Reading a minibinder interface on acyl-CoA thioesterase I

The starting design is a helical minibinder of 72 residues, modelled with its second and third helices against acyl-CoA thioesterase I from Pseudomonadota.

Target sequence: MSRLRLLLFAMLLLAGCHDSARLALLPPGSPVLAFGDSITFGSGAAPGEDYPARLAAISGWQVHNAGIPGDTADAAQARIDAAIAQTRPALVIVEIGGNDFLRRRPEAAVKDDLRAIVRAIRQSGSQVVLVAVPRLSLIGAATGRLPDSAIYAELAKEERLPLVEGVLAAILSDPTLKADPIHPNAGGYRKLADGIAEQLRRSGLLNKP

Starting binder sequence: SFRERFDRKFGPDEELLFLLFEEFRDLFEAEKDDPEGYRRAERFAKRILRPFVERRGHPFEDALEAFREFLR

Computed backbone of the complex, before any changes:
């Protein structure tokens, strides 16, 4: 390989690094997929009080609610390709794992399922944001001791993802923000939408207010 | 099986109550060699179980009886 070809190759790599991601701002009307379980669905609040509806109001995006109550990470993996094909999103927000933890699935298996979901989203050309989910337990919910599962921070680092960290854990640890032990009420969903929007602003996807 | 008797008593839609039983069983297993710790776990379990089941429309005594059966 000539020195000229090596320099051109190196310059292409450096140009890629110098284009450090200011993530492209998504204009109003952009298709966004909220992909998750009952907490994405909005269990515990009235229609329109779920976080996808509130995020749509904040952003002006077309936010498609793809929450399925009770969904686990492996069940969600099985449906992600269809959900992407149906909505053709510019961004997918992933909130999955709580039901896995309640059912005591090994965290490593949940992480593997989430990685597959993230990679399928990226292969489609969509951006992805991950919502950290606490190691959900009914005793932990009752006592306000719900730390995030470490798998979300690990995965976000490994896959270089924006992460909404600590927001859902704080909501589910606060009895004034819950409709039942594991679901936010309307105020809890408002805080969840606000926390997600804040991360989206930090990531450059959403305009500052 | 216990699960079949549980479903007959509380209905098929009480998966969270069953999961709560499993979490308490783990707590009691951790305290099995500490009688004082076991008694603390019993008081704690009752404190959590009562509002949980009553909010869902089940008498506390029915839930407590079922839980004791579950631990056997």
């Amino acid at each position: 390989m000539s020195r000229l070809r090596l320099l051109l190759f190196a310059m292409l790599l450096l140009a890629g690094c110098h284009d450090s991601a200011r993530l492209a701002l998504l204009p109003p009307g952009s298709p966004v997929l909220a992909f998750g379980d009952s907490i994405t669905f909005g269990s515990g609040a009235a229609p329109g009080e779920d976080y996808p509806a509130r995020l749509a109001a904040i952003s002006g995006w077309q936010v498609h609610n793809a929450g399925i109550p009770g969904d686990t990470a492996d069940a969600a993996q099985a449906r992600i390709d269809a959900a992407i094909a149906q909505t053709r999103p510019a961004l997918v927000i992933v909130e999955i794992g709580g039901n896995d933890f309640l059912r005591r699935r090994p965290e490593a298996a949940v992480k593997d399922d989430l990685r597959a979901i993230v990679r399928a989203i990226r292969q489609s050309g969509s951006q992805v944001v991950l919502v950290a989910v606490p190691r959900l337990s009914l005793i932990g919910a009752a006592t306000g001791r719900l730390p995030d599962s470490a798998i979300y921070a690990e995965l976000a680092k490994e896959e270089r993802l924006p992460l909404v960290e600590g927001v859902l854990a704080a909501i589910l640890s606060d009895p004034t923000l819950k409709a039942d032990p594991i679901h936010p009420n309307a105020g809890g969903y408002r805080k969840l939408a606000d926390g997600i929007a804040e991360q989206l602003r930090r990531s450059g996807l959403l305009n500052k207010p | 099986s216990f699960r079949e008797r549980f479903d007959r008593k509380f209905g098929p839609d009480e998966e969270l109550l069953f999961l709560l039983f499993e979490e308490f069983r783990d707590l009691f297993e951790a305290e099995k060699d500490d009688p004082e710790g076991y008694r603390r776990a019993e008081r704690f379990a009752k404190r959590i179980l009562r509002p949980f089941v009553e909010r869902r429309g089940h008498p506390f005594e029915d839930a407590l009886e079922a839980f004791r059966e579950f631990l056997r």

Along binder helix 2, Leu16 rests on target Ile182, Leu19 on Leu102, Leu20 on Leu138 and Phe24 on Ile139. Binder Glu23 lies against target Ser137, Leu138 and Ile139, while binder Asp26 pairs with target Arg104. From helix 3, Phe44 meets target Ile139 and Thr143, Ile48 meets Ala142, and Phe52 meets Pro181.

All structures and binding outcomes here are computer predictions, not measurements. Each trial mutates the binder and is compared with the reference, meaning the best design up to that point.

Q: What does Glu23Lys, in helix 2, do to the starting design?

A: Predicted affinity falls sharply. Glu23 hydrogen-bonds to the backbone of target Leu138 and Ile139, and a carboxylate is a natural acceptor for backbone NH groups. Lysine cannot play that role, which may be why the variant has no reliable placement on the target.

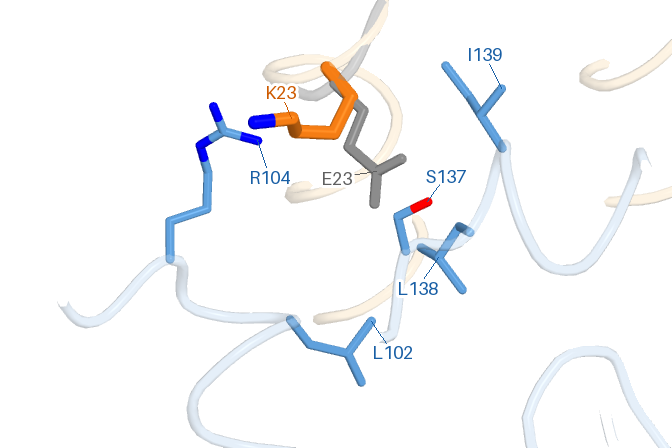
Glu23Lys overlaid on the reference pose, with the old side chain in gray, the new one in orange, and target residues including Ser137, Leu138 and Ile139 in blue. Dashes in these pictures mark polar contacts in a single prediction; the description keeps to bonds found in a majority of the models.

Q: How does Leu19Glu fare, a turn earlier in the same helix?

A: It ranks far worse. Leu19 makes a hydrophobic contact with target Leu102, whereas the variant's binding position is uncertain. A charge is probably costly to hold against that nonpolar side chain.

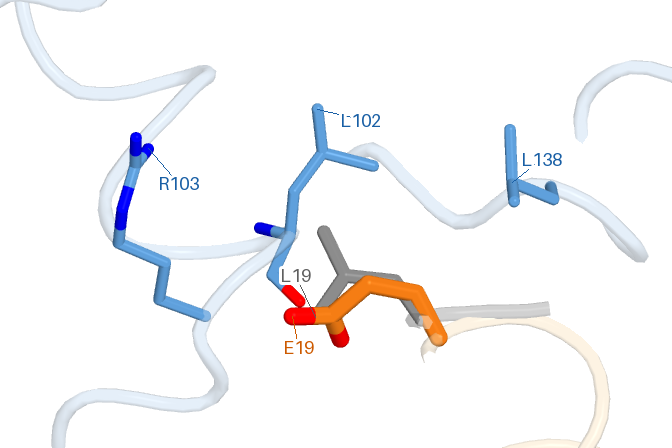
Leu19Glu beside target Leu102, Arg103 and Leu138.

Q: What follows from Asp26Leu, farther along helix 2?

A: The mutation is computed to be unfavorable. Asp26 forms a salt bridge with Arg104 in a target loop, and leucine has no charge to offer it. Losing that pairing is the likely cause, though the new complex is too uncertain to inspect.

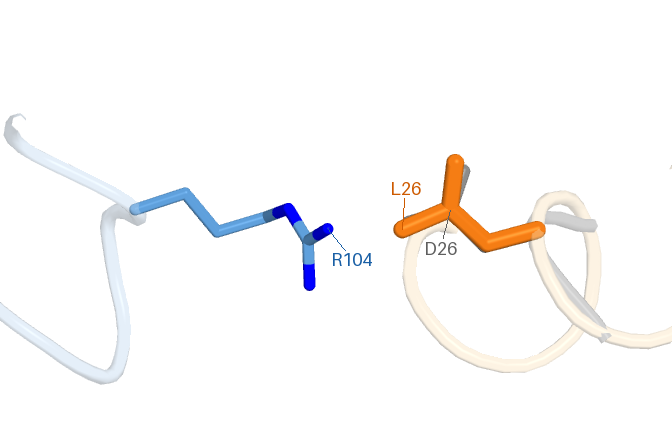
Asp26Leu overlaid on the reference pose, with target Arg104.

Q: How does Glu23Arg compare with the reference?

A: It ranks far worse, and no dependable bound arrangement emerges. Arginine is rich in hydrogen-bond donors, but the target backbone that Glu23 engages appears to call for an acceptor. Positive charge may also be unwelcome near target Arg104.

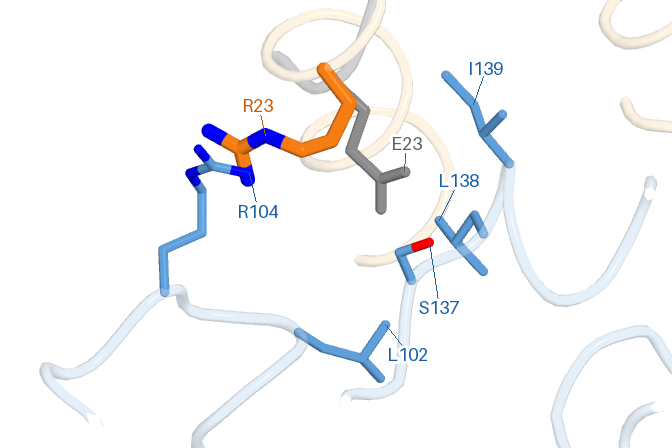
Glu23Arg overlaid on the reference pose, near target Arg104, Ser137, Leu138 and Ile139.

Q: What is the effect of Phe44Gln, in helix 3?

A: It is predicted to be harmless, ranking about level, and the reference stays. The phenyl ring lies against target Ile139 and Thr143, which glutamine only grazes. Elsewhere, binder Glu22 gains a salt bridge to target Arg104. Either the ring contributes little or the new pairing offsets its loss.

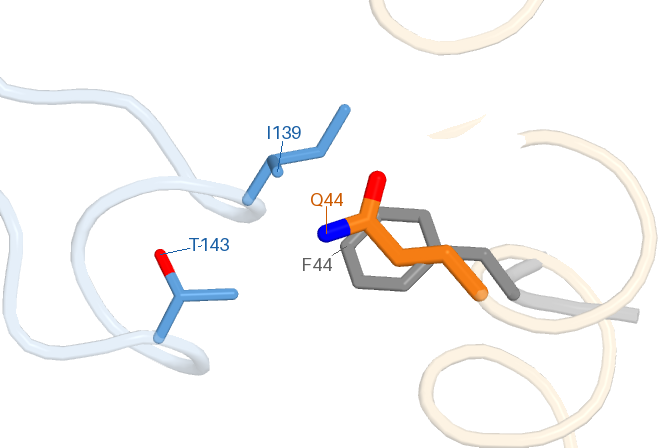
Phe44Gln with target Ile139 and Thr143.

Q: What happens with Phe24Trp, in helix 2?

A: Predicted affinity falls steeply. Phe24 sits against target Ile139, and with tryptophan the binder cannot be placed with confidence. Both residues are aromatic, so the larger ring may simply not fit the available space.

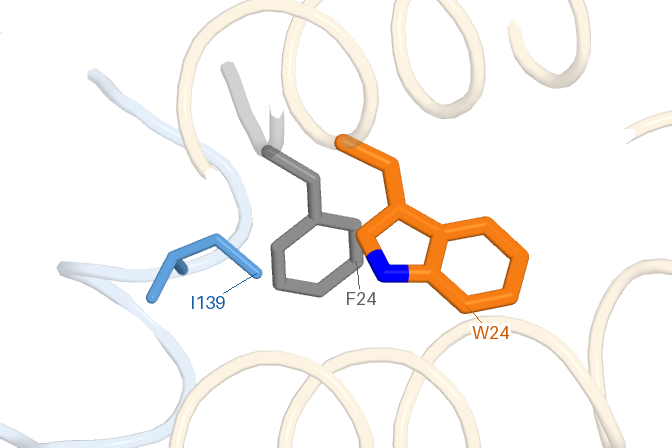
Phe24Trp next to target Ile139.

Q: Where does Glu23Val rank?

A: Far worse than the reference. Valine is short and nonpolar, unable to reproduce the glutamate's hydrogen bonds to target Leu138 and Ile139, and the binding geometry is left unresolved. Since valine is neutral, added positive charge cannot be the whole explanation at this position.

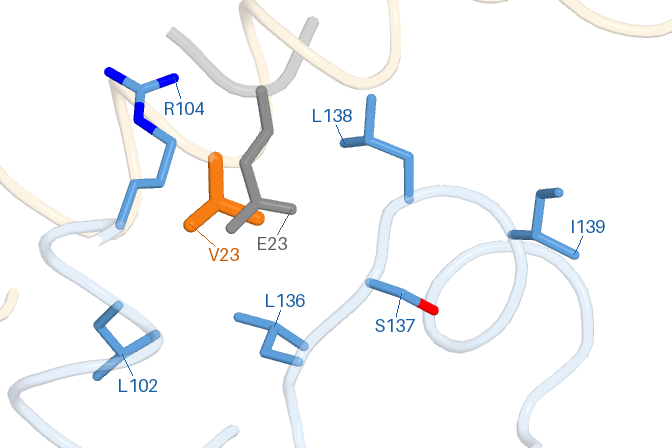
Glu23Val among target residues including Leu136, Ser137, Leu138 and Ile139.

Q: How does the design respond to Phe52Gly, in helix 3?

A: The mutation is predicted to be harmful. Phe52 leans on target Pro181, a common kind of pairing between aromatic and proline rings. Glycine removes that surface and can also loosen a helix. With no trustworthy model of the new complex, the two effects cannot be separated.

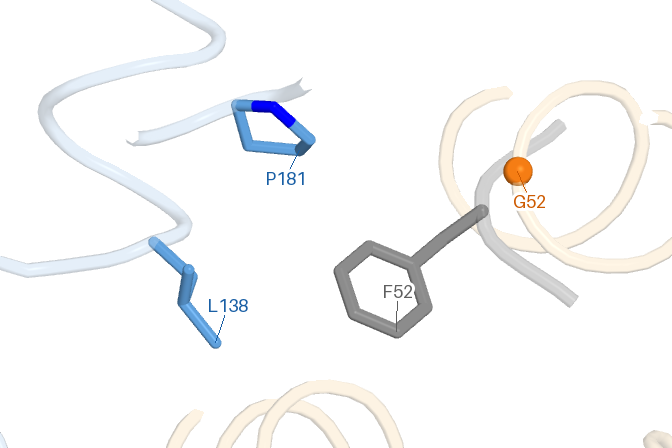
Phe52Gly with target Leu138 and Pro181.

Q: What does Leu20Pro do within helix 2?

A: It is computed to be strongly unfavorable. Leu20 nestles against target Leu138, while the variant finds no convincing seat. Proline lacks the backbone NH that a helix relies on, so it probably disturbs neighboring interface residues as well as this contact.

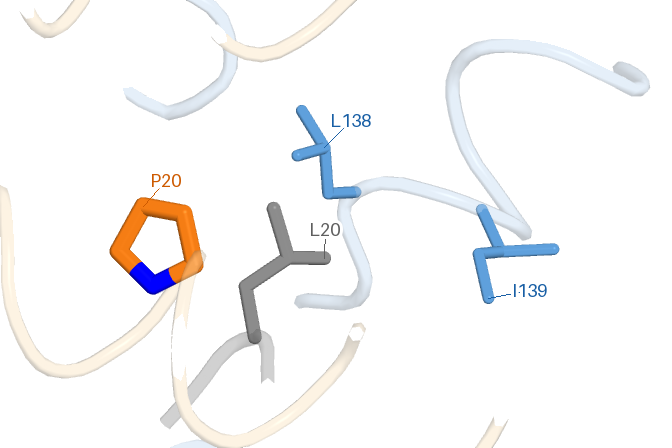
Leu20Pro beside target Leu138 and Ile139.

Q: What comes of Glu23Met?

A: Predicted affinity falls a long way, and the bound position is again in doubt. Methionine is long and flexible enough that it might cover target Ser137, Leu138 and Ile139 as glutamate does, but it is a poor hydrogen-bond acceptor. Filling the space seems insufficient.

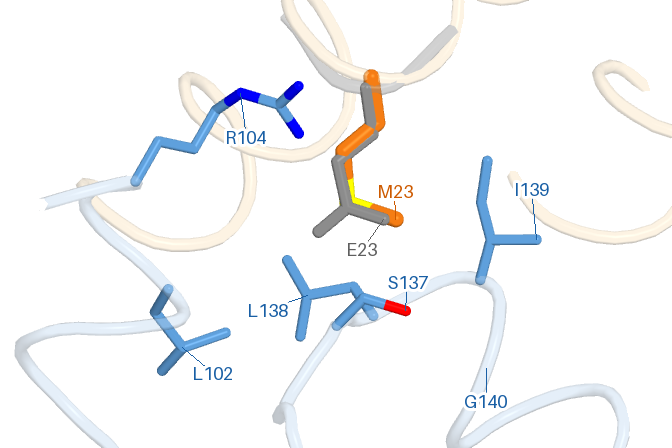
Glu23Met overlaid on the reference pose, near target Ser137, Leu138, Ile139 and Gly140.

Q: How does Phe44Leu fare in helix 3?

A: It ranks better and becomes the reference. Leucine only brushes target Ile139 and Thr143, where the ring made fuller contact, but binder Ile48 now reaches Ile139. A smaller side chain may let the helix settle differently. Glutamine is also smaller and gave no gain, so leucine's nonpolar character may matter too.

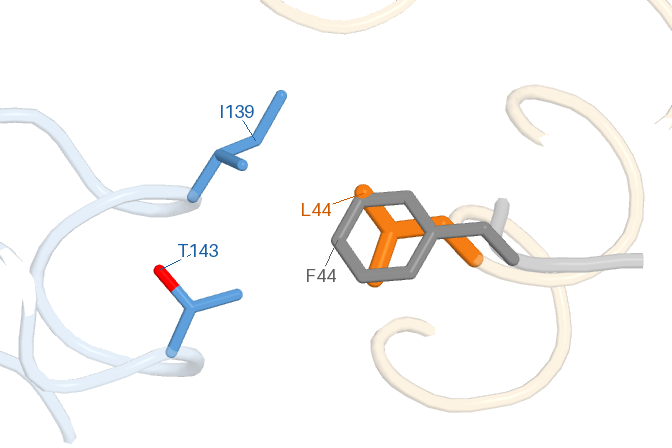
Phe44Leu with target Ile139 and Thr143.

Q: With Leu44 in place, what does Glu31Asn do late in helix 2?

A: Predicted affinity rises, and the mutation is carried forward. Neither residue keeps a consistent contact with the target, so the contacts do not explain the gain. An effect on the binder's own shape or charge is possible.

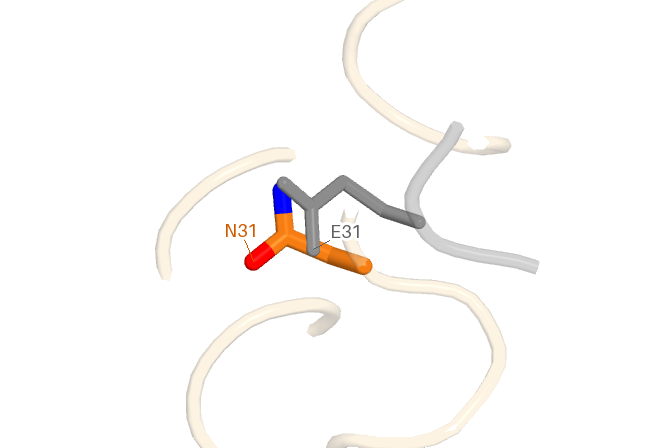
Glu31Asn, with no target residue close enough to draw.

Q: What happens when Glu15Tyr, early in helix 2, is added to Glu31Asn/Phe44Leu?

A: The variant ranks far worse and is dropped. Glu15 has only a glancing contact with target Arg103, and tyrosine holds no lasting contact at all. Lost attraction between opposite charges could contribute, but so faint a contact does not explain so large a fall.

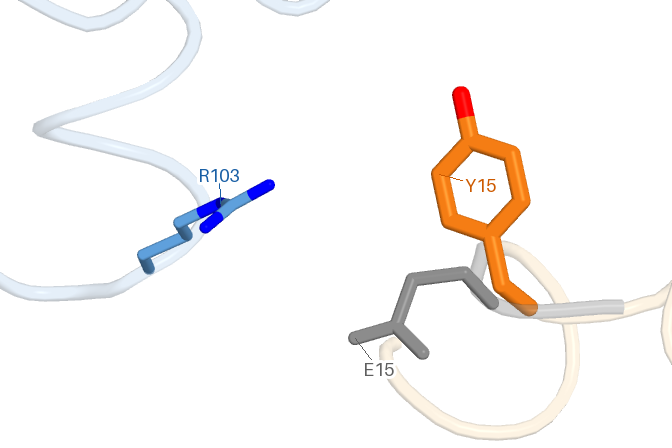
Glu15Tyr near target Arg103.

Q: How does Glu23Tyr do on this reference?

A: It is predicted to be very harmful, leaving no clear docking geometry. Tyrosine can form hydrogen bonds, but its hydroxyl is neutral and sits at the end of a bulky ring. Like the other replacements here, it apparently cannot stand in for a carboxylate at the backbone of target Leu138 and Ile139.

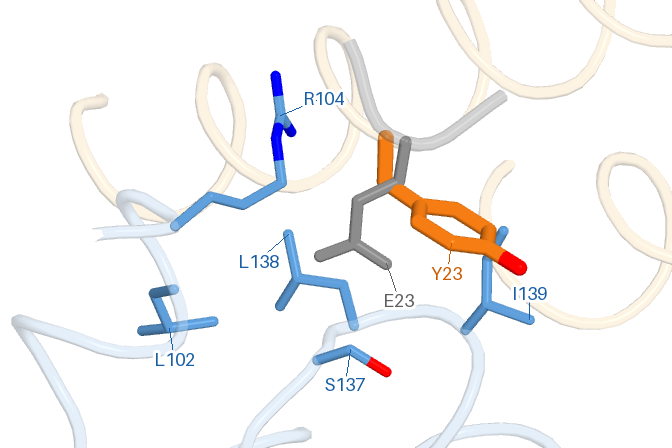
Glu23Tyr overlaid on the reference pose, near target Arg104, Ser137, Leu138 and Ile139.

Q: What does Leu20Pro do now that Asn31 and Leu44 are present?

A: Once more it ranks far worse. The leucine that meets target Leu138 is gone, and the complex cannot be modelled reliably. The retained mutations do not appear to compensate for a proline within the main interface helix.

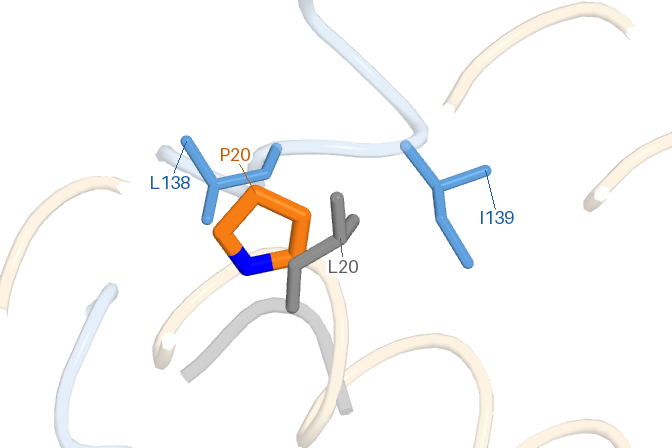
Leu20Pro overlaid on the reference pose, with target Leu138 and Ile139.

Q: What is the effect of Phe67Leu, in helix 4?

A: It is predicted to be helpful and joins the reference. Position 67 has no persistent contact with the target before or after, so the cause is unclear. The smaller hydrophobic residue might alter how the binder's helices fit together.

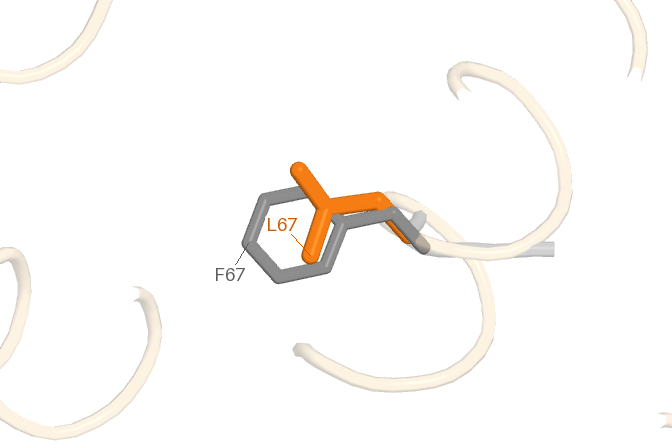
Phe67Leu, with no target residue close enough to draw.

The best design overall is Glu31Asn/Phe44Leu/Phe67Leu. It ranks far better than the start, and its interface is predicted with confidence.

Final binder sequence: SFRERFDRKFGPDEELLFLLFEEFRDLFEANKDDPEGYRRAERLAKRILRPFVERRGHPFEDALEALREFLR

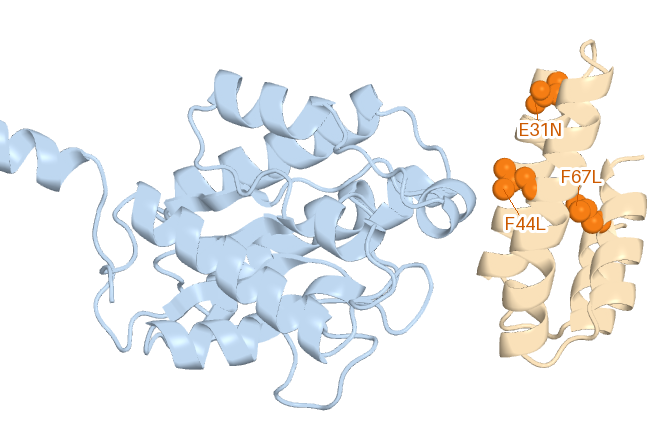
The whole final complex, with the target in pale blue, the binder in pale orange and the side chains of Glu31Asn/Phe44Leu/Phe67Leu as orange spheres.

What this target wants, according to the predictions, is a hydrophobic face with well-placed acids. The clearest preference is for glutamate at binder position 23, hydrogen-bonded to the backbone of target Leu138 and Ile139. An acid is also favored at position 26, which in the final model joins binder Glu22 in pairing with target Arg104. Binder Arg25 sits near that same arginine, a possible repulsion that no trial tests.

Around these acids, the final model places binder Leu16 on target Ile182, Leu20 on Leu138, Phe24 and Leu27 on Ile139, Ile48 on Ile139 and Ala142, and Phe52 on Pro181. The predictions favor keeping this face nonpolar, with leucine at position 44 and, away from the contacts, Asn31 and Leu67. They also favor Glu15 over tyrosine and Leu19 over glutamate, although neither is among the main contacts of the final model. The other changes to avoid are a basic, nonpolar or aromatic residue at 23, proline at 20, tryptophan at 24, leucine at 26 and glycine at 52.